Side-chain swaps in a nanobody designed against SPINDLY

The site addressed here, on the UDP-N-acetylglucosamine--peptide N-acetylglucosaminyltransferase SPINDLY of Salvia splendens, poses a problem of mixed chemistry. Its largely helical surface sets tyrosine rings and aliphatic side chains among amides and charged groups, so a binder must cover nonpolar patches without stranding the polar atoms beside them. All structures and outcomes below are computed predictions, and real binding may differ.

Target sequence: MYQKALKADPTYKLAAECLAIVLTDLGTSLKLAGNTQEGIQKYYEAVKIDPHYDPAYYNLGVVYSEMMQYDTTLNCYEKAAIERPMYVEAYCNMGVIYKNRGDLESAIAYV

Starting nanobody, the initial working design: EVQLVESGGGLVQAGGSLRLSCAASGSIFSIFPEGWYRQAPGKQRVVVASIFSEGGEFYSNSVKGRFTISRDNAKNTVYLQMNSLKPEDTAVYYCWLLDQDFTDYWGQGTQVTVSS

Predicted complex (target, then binder):
Amino acid sequence: MYQKALKADPTYKLAAECLAIVLTDLGTSLKLAGNTQEGIQKYYEAVKIDPHYDPAYYNLGVVYSEMMQYDTTLNCYEKAAIERPMYVEAYCNMGVIYKNRGDLESAIAYV
Amino acid sequence: EVQLVESGGGLVQAGGSLRLSCAASGSIFSIFPEGWYRQAPGKQRVVVASIFSEGGEFYSNSVKGRFTISRDNAKNTVYLQMNSLKPEDTAVYYCWLLDQDFTDYWGQGTQVTVSS
Repeated sequence: MYQKALKADPTYKLAAECLAIVLTDLGTSLKLAGNTQEGIQKYYEAVKIDPHYDPAYYNLGVVYSEMMQYDTTLNCYEKAAIERPMYVEAYCNMGVIYKNRGDLESAIAYV
Repeated sequence: EVQLVESGGGLVQAGGSLRLSCAASGSIFSIFPEGWYRQAPGKQRVVVASIFSEGGEFYSNSVKGRFTISRDNAKNTVYLQMNSLKPEDTAVYYCWLLDQDFTDYWGQGTQVTVSS
């Protein structure tokens, strides 16, 4: 309840957007340094503070794809595409996953 | 809704073993990682182990080689086998699941106490 009232404040919304960017950049730095689980946790924090921040969803998709967790990857990319219409990279990567599974109907739907 | 029920905690001597169980119920079995976190007195809750839906596991450095996470899909249950327990493993252990909408689900926690 309290958090929802604060999230309606325009000053809070701007702060949340800025924090989501920083958390996402930190997550990527941690992942590249080999601290993948810590990186994933930062991406989770980013999407919890700003549920509309599509780069965090996309980066979660990338890291889970690198871990061969393709159902999780698809869910992350779908969430990113909901938040950013015409998210070409997300749709293309989803298409590749479906193609590699032999689900050509789904693969074509995302081209 | 997803509900998580933990069991298996207790008091054990250093060097001993415990097995924690987390039974999940609800509309979906997670396509995201499931796992175990722990919270020692005065500390933040930290990840212990995670199991991924398409294979693979993560262990924190402090438990790697001593703890094993596994899943029984028929029972919708995740296990944490804890061997060679040390006093520093003393904590409340929480089962954790993240759903497709990035909503966290937590068990109520089970106390593990390792005496020296």

Residues are numbered sequentially along each chain, without an antibody numbering scheme. Every swap is in the binder, and target residues are labelled as such.

1. F52I/W96I replaces two aromatics: F52 in CDR2, which lies against target Y64, M67 and Q69, and W96 in CDR3, which rests on target Y44. The variant scores far below the working design and has no reliable placement on the target. Isoleucine probably cannot reproduce the broad contact of a ring, though either swap could be responsible.

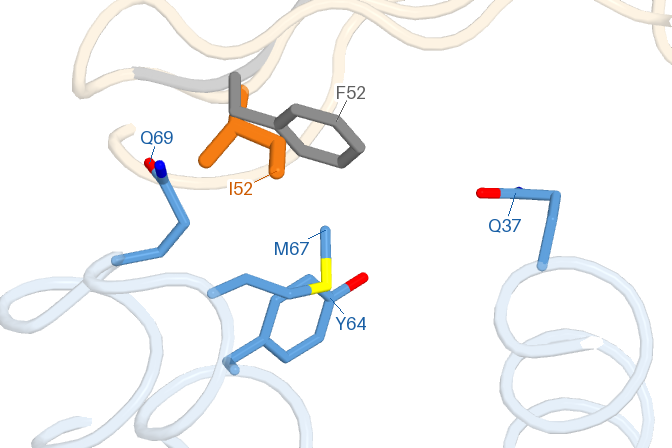
F52I, overlaid on the earlier pose near target Q37, Y64, M67 and Q69, with the old side chain gray, the new one orange and target residues blue. Each close-up shows one of several predicted models, with close polar atoms joined by dashes; a bond that most other predictions lack is treated as absent in the text.

2. P33M/F52Y lengthens the CDR1 residue touching target Y64 and adds a hydroxyl to the ring against target Y64, M67 and Q69. This pair scores far below the working design. Its docking is uncertain, so contacts cannot show whether the flexible methionine, the hydroxyl or their combination is at fault.

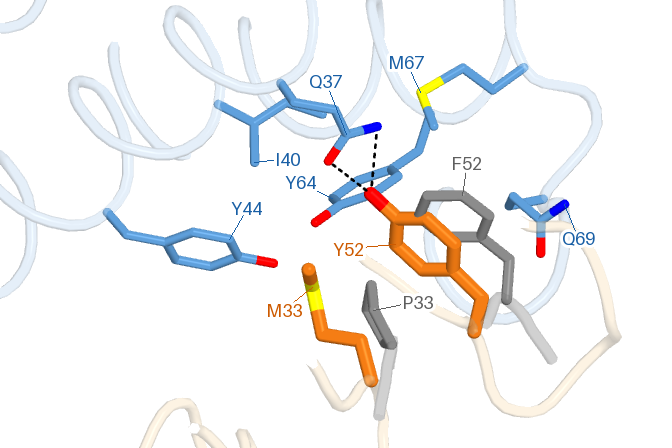
P33M/F52Y with target Q37, I40, Y44, Y64, M67 and Q69.

3. F52L/E54L removes the same ring along with a CDR2 carboxylate. E54 lies along target Q69, Y70 and D71, hydrogen-bonds to the backbone of the latter two and forms a salt bridge with target R101. The result scores far below the working design, with no dependable pose. A leucine side chain offers neither an aromatic face nor hydrogen bonds, and either loss may matter.

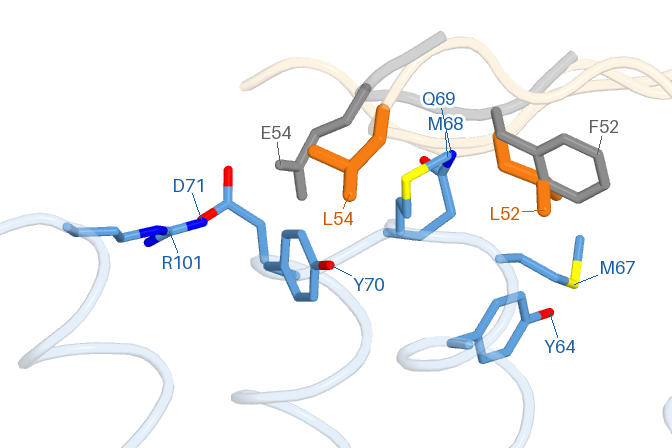
F52L/E54L, overlaid on the earlier pose, with target Y64, M67, M68, Q69, Y70, D71 and R101.

4. F58Y/D104N alters a CDR2 ring that touches target Q37 and neutralizes the CDR3 aspartate paired with target K48. It scores far below the working design. No convincing complex emerges; losing the salt bridge is a plausible cause, but is not tested alone.

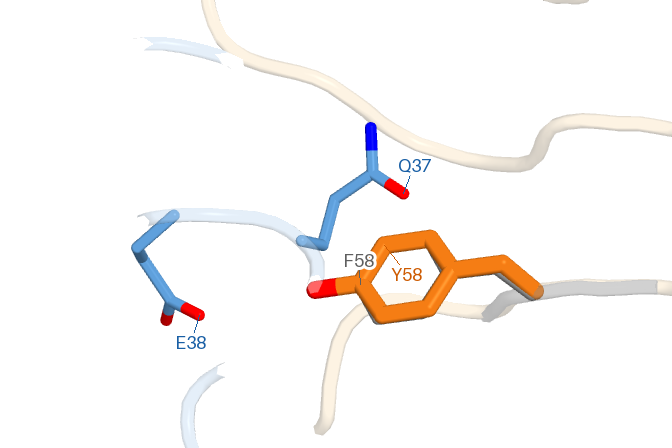
F58Y, overlaid on the earlier pose, with target Q37 and E38.

5. P33Q/F58D puts polar residues in place of the proline on target Y64 and the phenylalanine on target Q37. The variant scores above the working design, and both swaps are carried forward. Q33 stays against target Y64 and hydrogen-bonds to target Q37 and Y64, while D58 only grazes target T36 and Q37. Binder S50 gains a hydrogen bond to target Q37 and binder F52 reaches target I40, although binder I31 loses contacts with target T72 and N75. Better pairing of the target's polar groups likely outweighs the lost packing, but the credit belongs to the two swaps together.

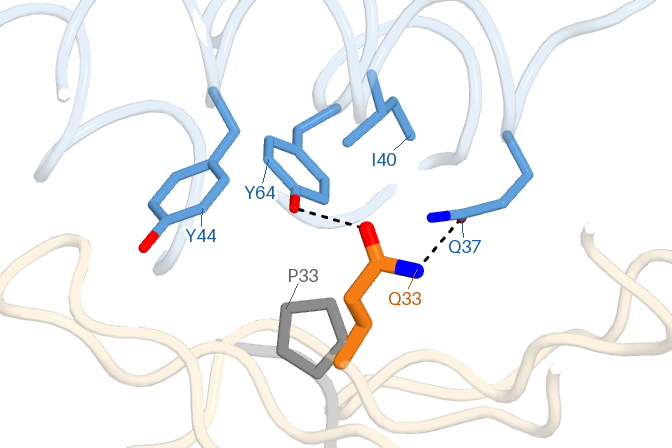
P33Q with target Q37, I40, Y44 and Y64.

6. S53R/L98S enlarges a CDR2 serine that brushes target Q69 and T72, and shrinks the CDR3 leucine on target Y44. It scores below the new working design. S98 still touches target Y44 and adds a hydrogen bond to it, and binder D101 pairs with target K79. However, binder S50 loses its bond to target Q37, and binder Q33 and F52 lose some packing. These losses may cost more than the new bonds return.

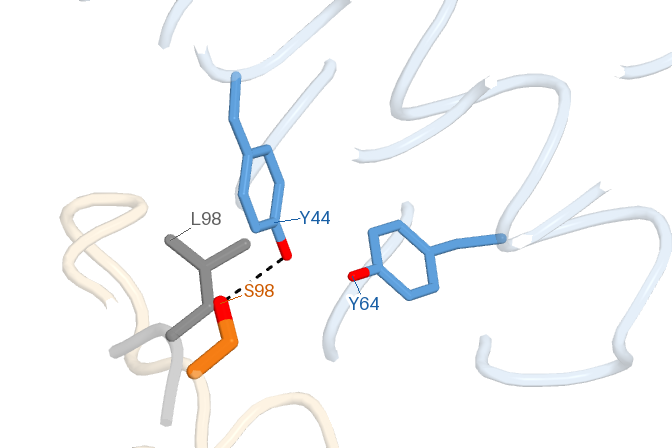
L98S with target Y44 and Y64.

7. E54T/F102Y shortens the glutamate, now bonded to the backbone of target Y70, D71 and T72, and adds a hydroxyl to the CDR3 ring seated among target Y57, L60, C76 and K79. The pair scores far below the working design and cannot be placed with confidence. Threonine may fail to reach the backbone, or the largely nonpolar pocket may disfavor a hydroxyl.

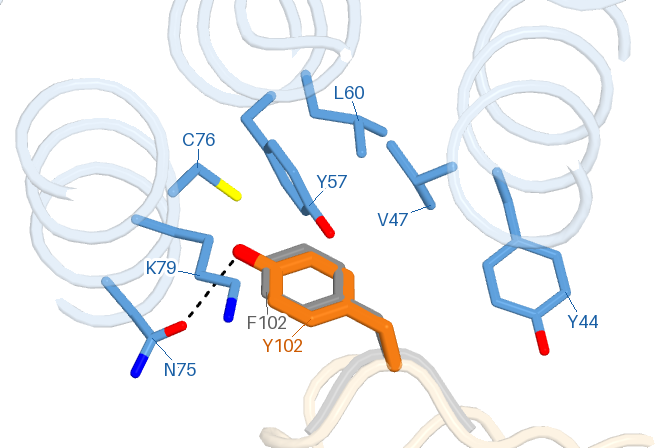
F102Y with target Y44, V47, Y57, L60, N75, C76 and K79.

8. W96N/F102Q substitutes amides for W96, now only skimming target Q37 and Q41, and for F102 in its pocket. This variant scores far below the working design. Its pose is unresolved, but F102 has the more extensive contacts, making the loss of that ring the likelier cause.

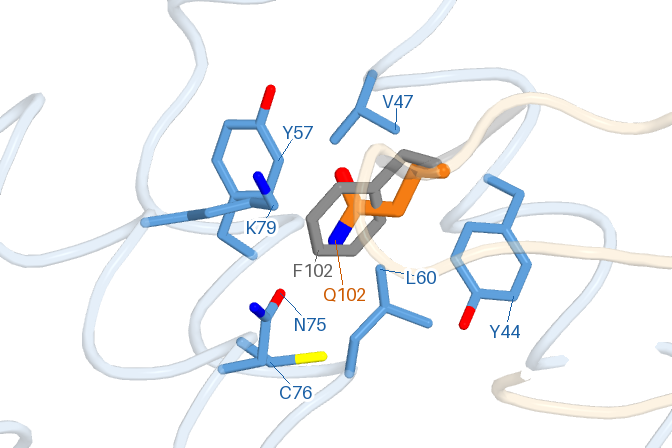
F102Q with target Y44, V47, Y57, L60, N75, C76 and K79.

9. Q33L/Q100L exchanges two glutamines for leucine, the first bonded to target Q37 and Y64, the second in faint contact with target N75. The outcome is a score far below the working design, without a trustworthy pose. Leucine is similar in size but cannot make the side-chain hydrogen bonds of Q33, which may explain the drop.

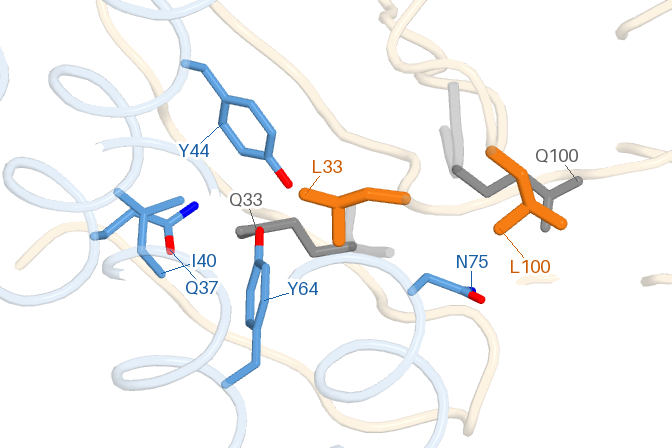
Q33L/Q100L with target Q37, I40, Y44, Y64 and N75.

10. S50L/L98M changes the serine bonded to target Q37 and the leucine on target Y44. It scores below the working design. M98 preserves the contact with target Y44, but L50 hardly meets target Q37, and binder Q33 trades its bond to target Q37 for one to target Y44. Binder E54 also loses its backbone bond to target Q69. Depriving target Q37 of polar partners is a likely cost.

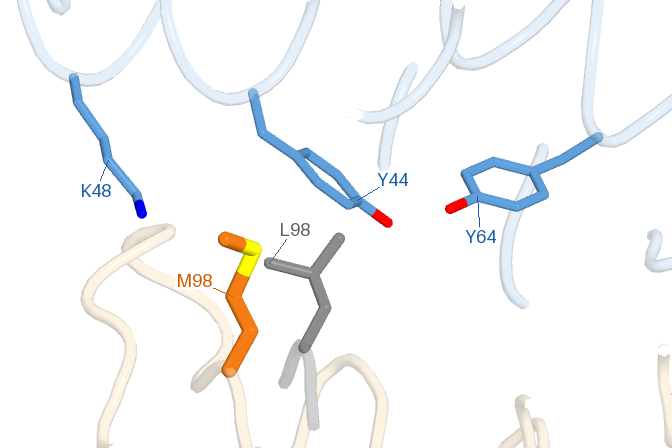
L98M with target Y44, K48 and Y64.

11. S53E/L98K introduces charges at the serine near target Q69 and T72 and at the leucine on target Y44. The variant scores far below the working design. The nanobody docks differently, with K98 still against target Y44 and E53 lacking any stable contact. Either charge may be poorly accommodated in the earlier arrangement.

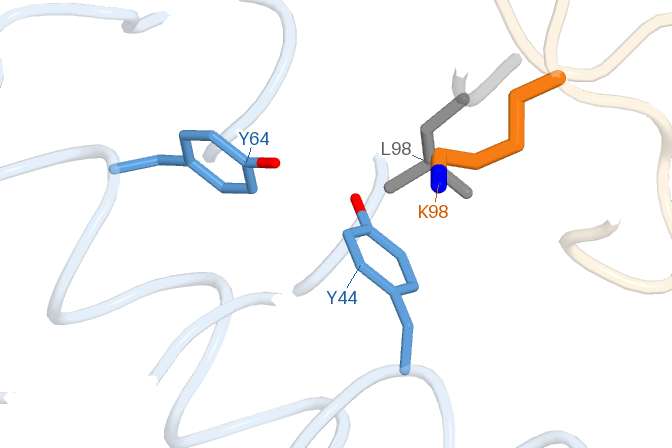
L98K with target Y44 and Y64.

12. E54R/D58S reverses the charge beside the backbone of target Y70 to T72 and removes the carboxylate that grazes target T36 and Q37. Together the swaps score far below the working design, leaving no well-defined complex. Arginine might seem suited to the nearby target D71, but its side chain cannot accept hydrogen bonds from backbone NH groups, which is probably the more important role here.

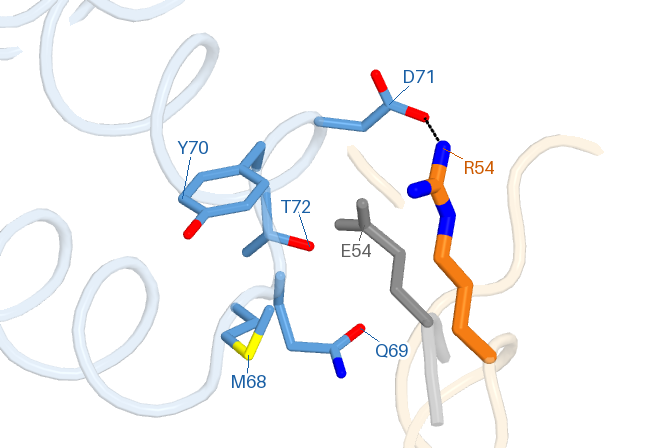
E54R with target M68, Q69, Y70, D71 and T72.

13. D58E/L98N extends the aspartate near target T36 and Q37 and makes the residue on target Y44 polar. This combination scores below the working design. E58 now lies against target T36, Q37 and M67, and N98 hydrogen-bonds to target Y44. Meanwhile binder Q33 loses its packing with target Y64, and binder E54 its bond to target T72. As in variant 6, new polar contacts may not repay the disturbance of existing ones.

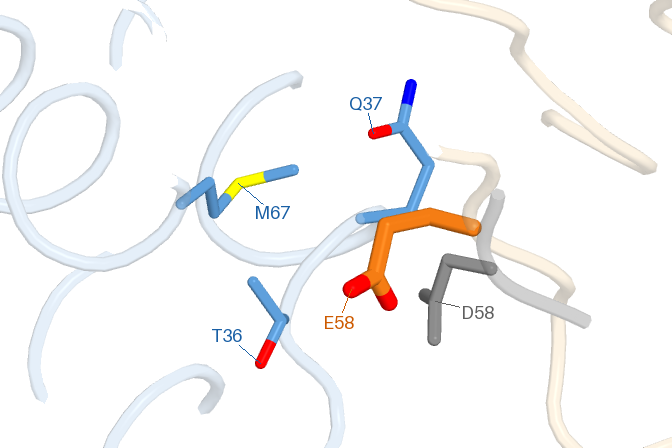
D58E with target T36, Q37 and M67.

14. F32I/Q33E replaces the CDR1 ring covering target T72, N75 and C76 and turns the amide bonded to target Q37 and Y64 into an acid. It scores below the working design. I32 touches target Y64 and T72, and E33 keeps both hydrogen-bond partners. Reduced cover of target N75 and C76, or the cost of partly burying a charge, could account for the decline.

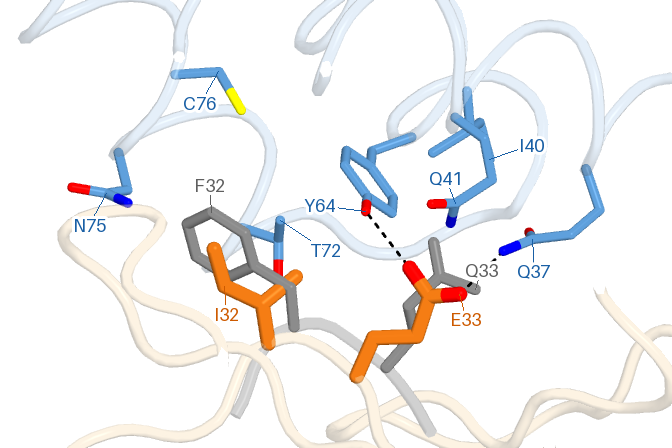
F32I/Q33E with target Q37, I40, Q41, Y64, T72, N75 and C76.

15. E54D/L98F shortens the acid along target Q69 to T72 and puts a ring in place of the leucine on target Y44. The variant scores about level with the working design and is not kept. D54 hydrogen-bonds to target Q69 but gives up the bonds to the backbone of target Y70 to T72, while F98 spans target Y44 and Y64. Added packing may offset the shorter reach, or both swaps may be nearly neutral.

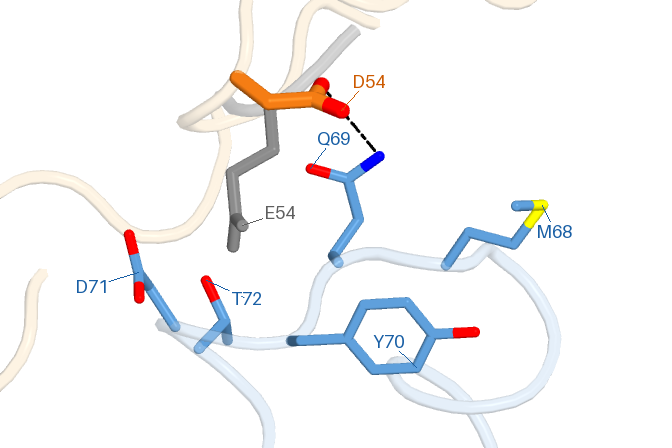
E54D with target M68, Q69, Y70, D71 and T72.

16. E54G/D104V removes two carboxylates, one bonded to the backbone of target Y70 to T72, the other bonded to target Y44 and paired with target K48. It scores far below the working design, and its placement is uncertain. Neither replacement can supply those side-chain interactions, so the variant plausibly loses two separate polar anchors.

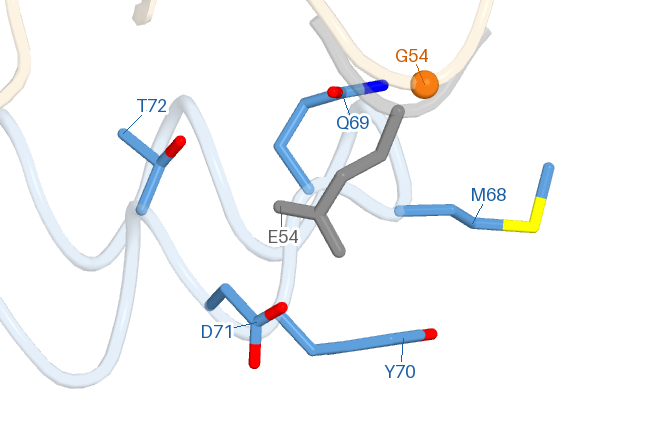
E54G, overlaid on the earlier pose, with target M68, Q69, Y70, D71 and T72.

17. F52I/S53N swaps the ring against target I40, Y64, M67 and Q69 and the serine at the fringe of target Q69 and T72. The pair scores far below the working design and yields no credible pose. Every variant with an aliphatic residue at binder position 52 fares this way, which points to the missing ring without isolating it.

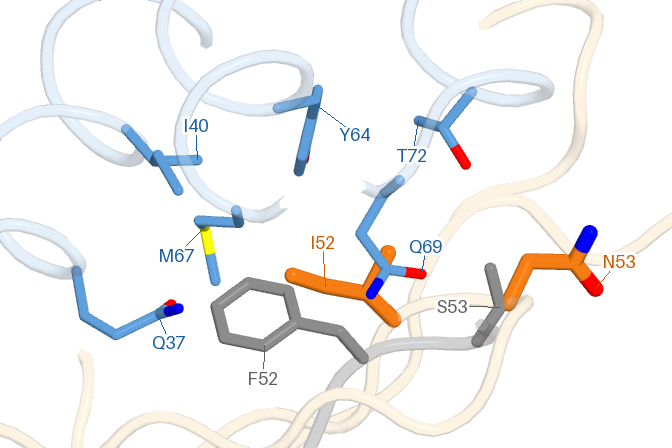
F52I/S53N with target Q37, I40, Y64, M67, Q69 and T72.

18. F52Y/L98V adds a hydroxyl to that ring and trims the leucine on target Y44. The variant scores above the working design, and both swaps are kept. Y52 retains contact with target Y64, M67 and Q69, leaves target I40 and hydrogen-bonds to target Q37. V98 still meets target Y44, and binder W96 settles against target Q41. The added bond may help, as may the smaller valine. F52Y also appears in variant 2, so that result probably reflects P33M or the different surrounding residues.

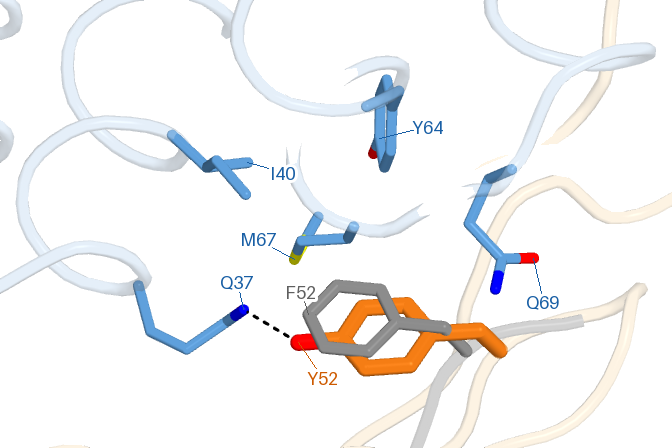
F52Y with target Q37, I40, Y64, M67 and Q69.

The best design overall is variant 18, carrying P33Q/F52Y/F58D/L98V. It scores far above the starting nanobody, and its interface is predicted with moderate confidence.

Final sequence: EVQLVESGGGLVQAGGSLRLSCAASGSIFSIFQEGWYRQAPGKQRVVVASIYSEGGEDYSNSVKGRFTISRDNAKNTVYLQMNSLKPEDTAVYYCWLVDQDFTDYWGQGTQVTVSS

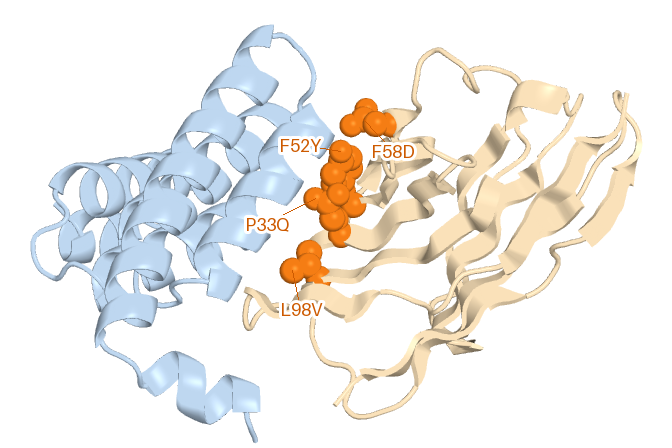
The final complex, with the target pale blue, the binder pale orange and side chains that differ from the start as orange spheres.

The predictions favor a binder that combines aromatic packing with well-placed polar partners, although the paired swaps make each positional preference an inference. The main rings are binder Y52 against target Y64, M67 and Q69, and binder F102 among target Y44, Y57, L60, C76 and K79. They are supported by binder F32 on target T72 and N75, and binder W96 on target Q41 and Y44. Target Q37 is best served by neutral hydrogen-bonding groups, supplied by binder Q33, S50 and Y52, with Q33 also bonding to target Y64. Acids are favored at binder position 54, where glutamate reaches the backbone of target Y70 to T72, and at binder position 104, opposite target K48. Binder position 98 suits a nonpolar residue such as valine against target Y44, though the methionine variant scores lower, and binder position 58 appears to need little contact.

In the binder, the predictions argue against aliphatic residues at 52, tyrosine or glutamine at 102, leucine, methionine or glutamate at 33, leucine at 50, polar or charged residues at 98, and loss of the acid at 54 or 104.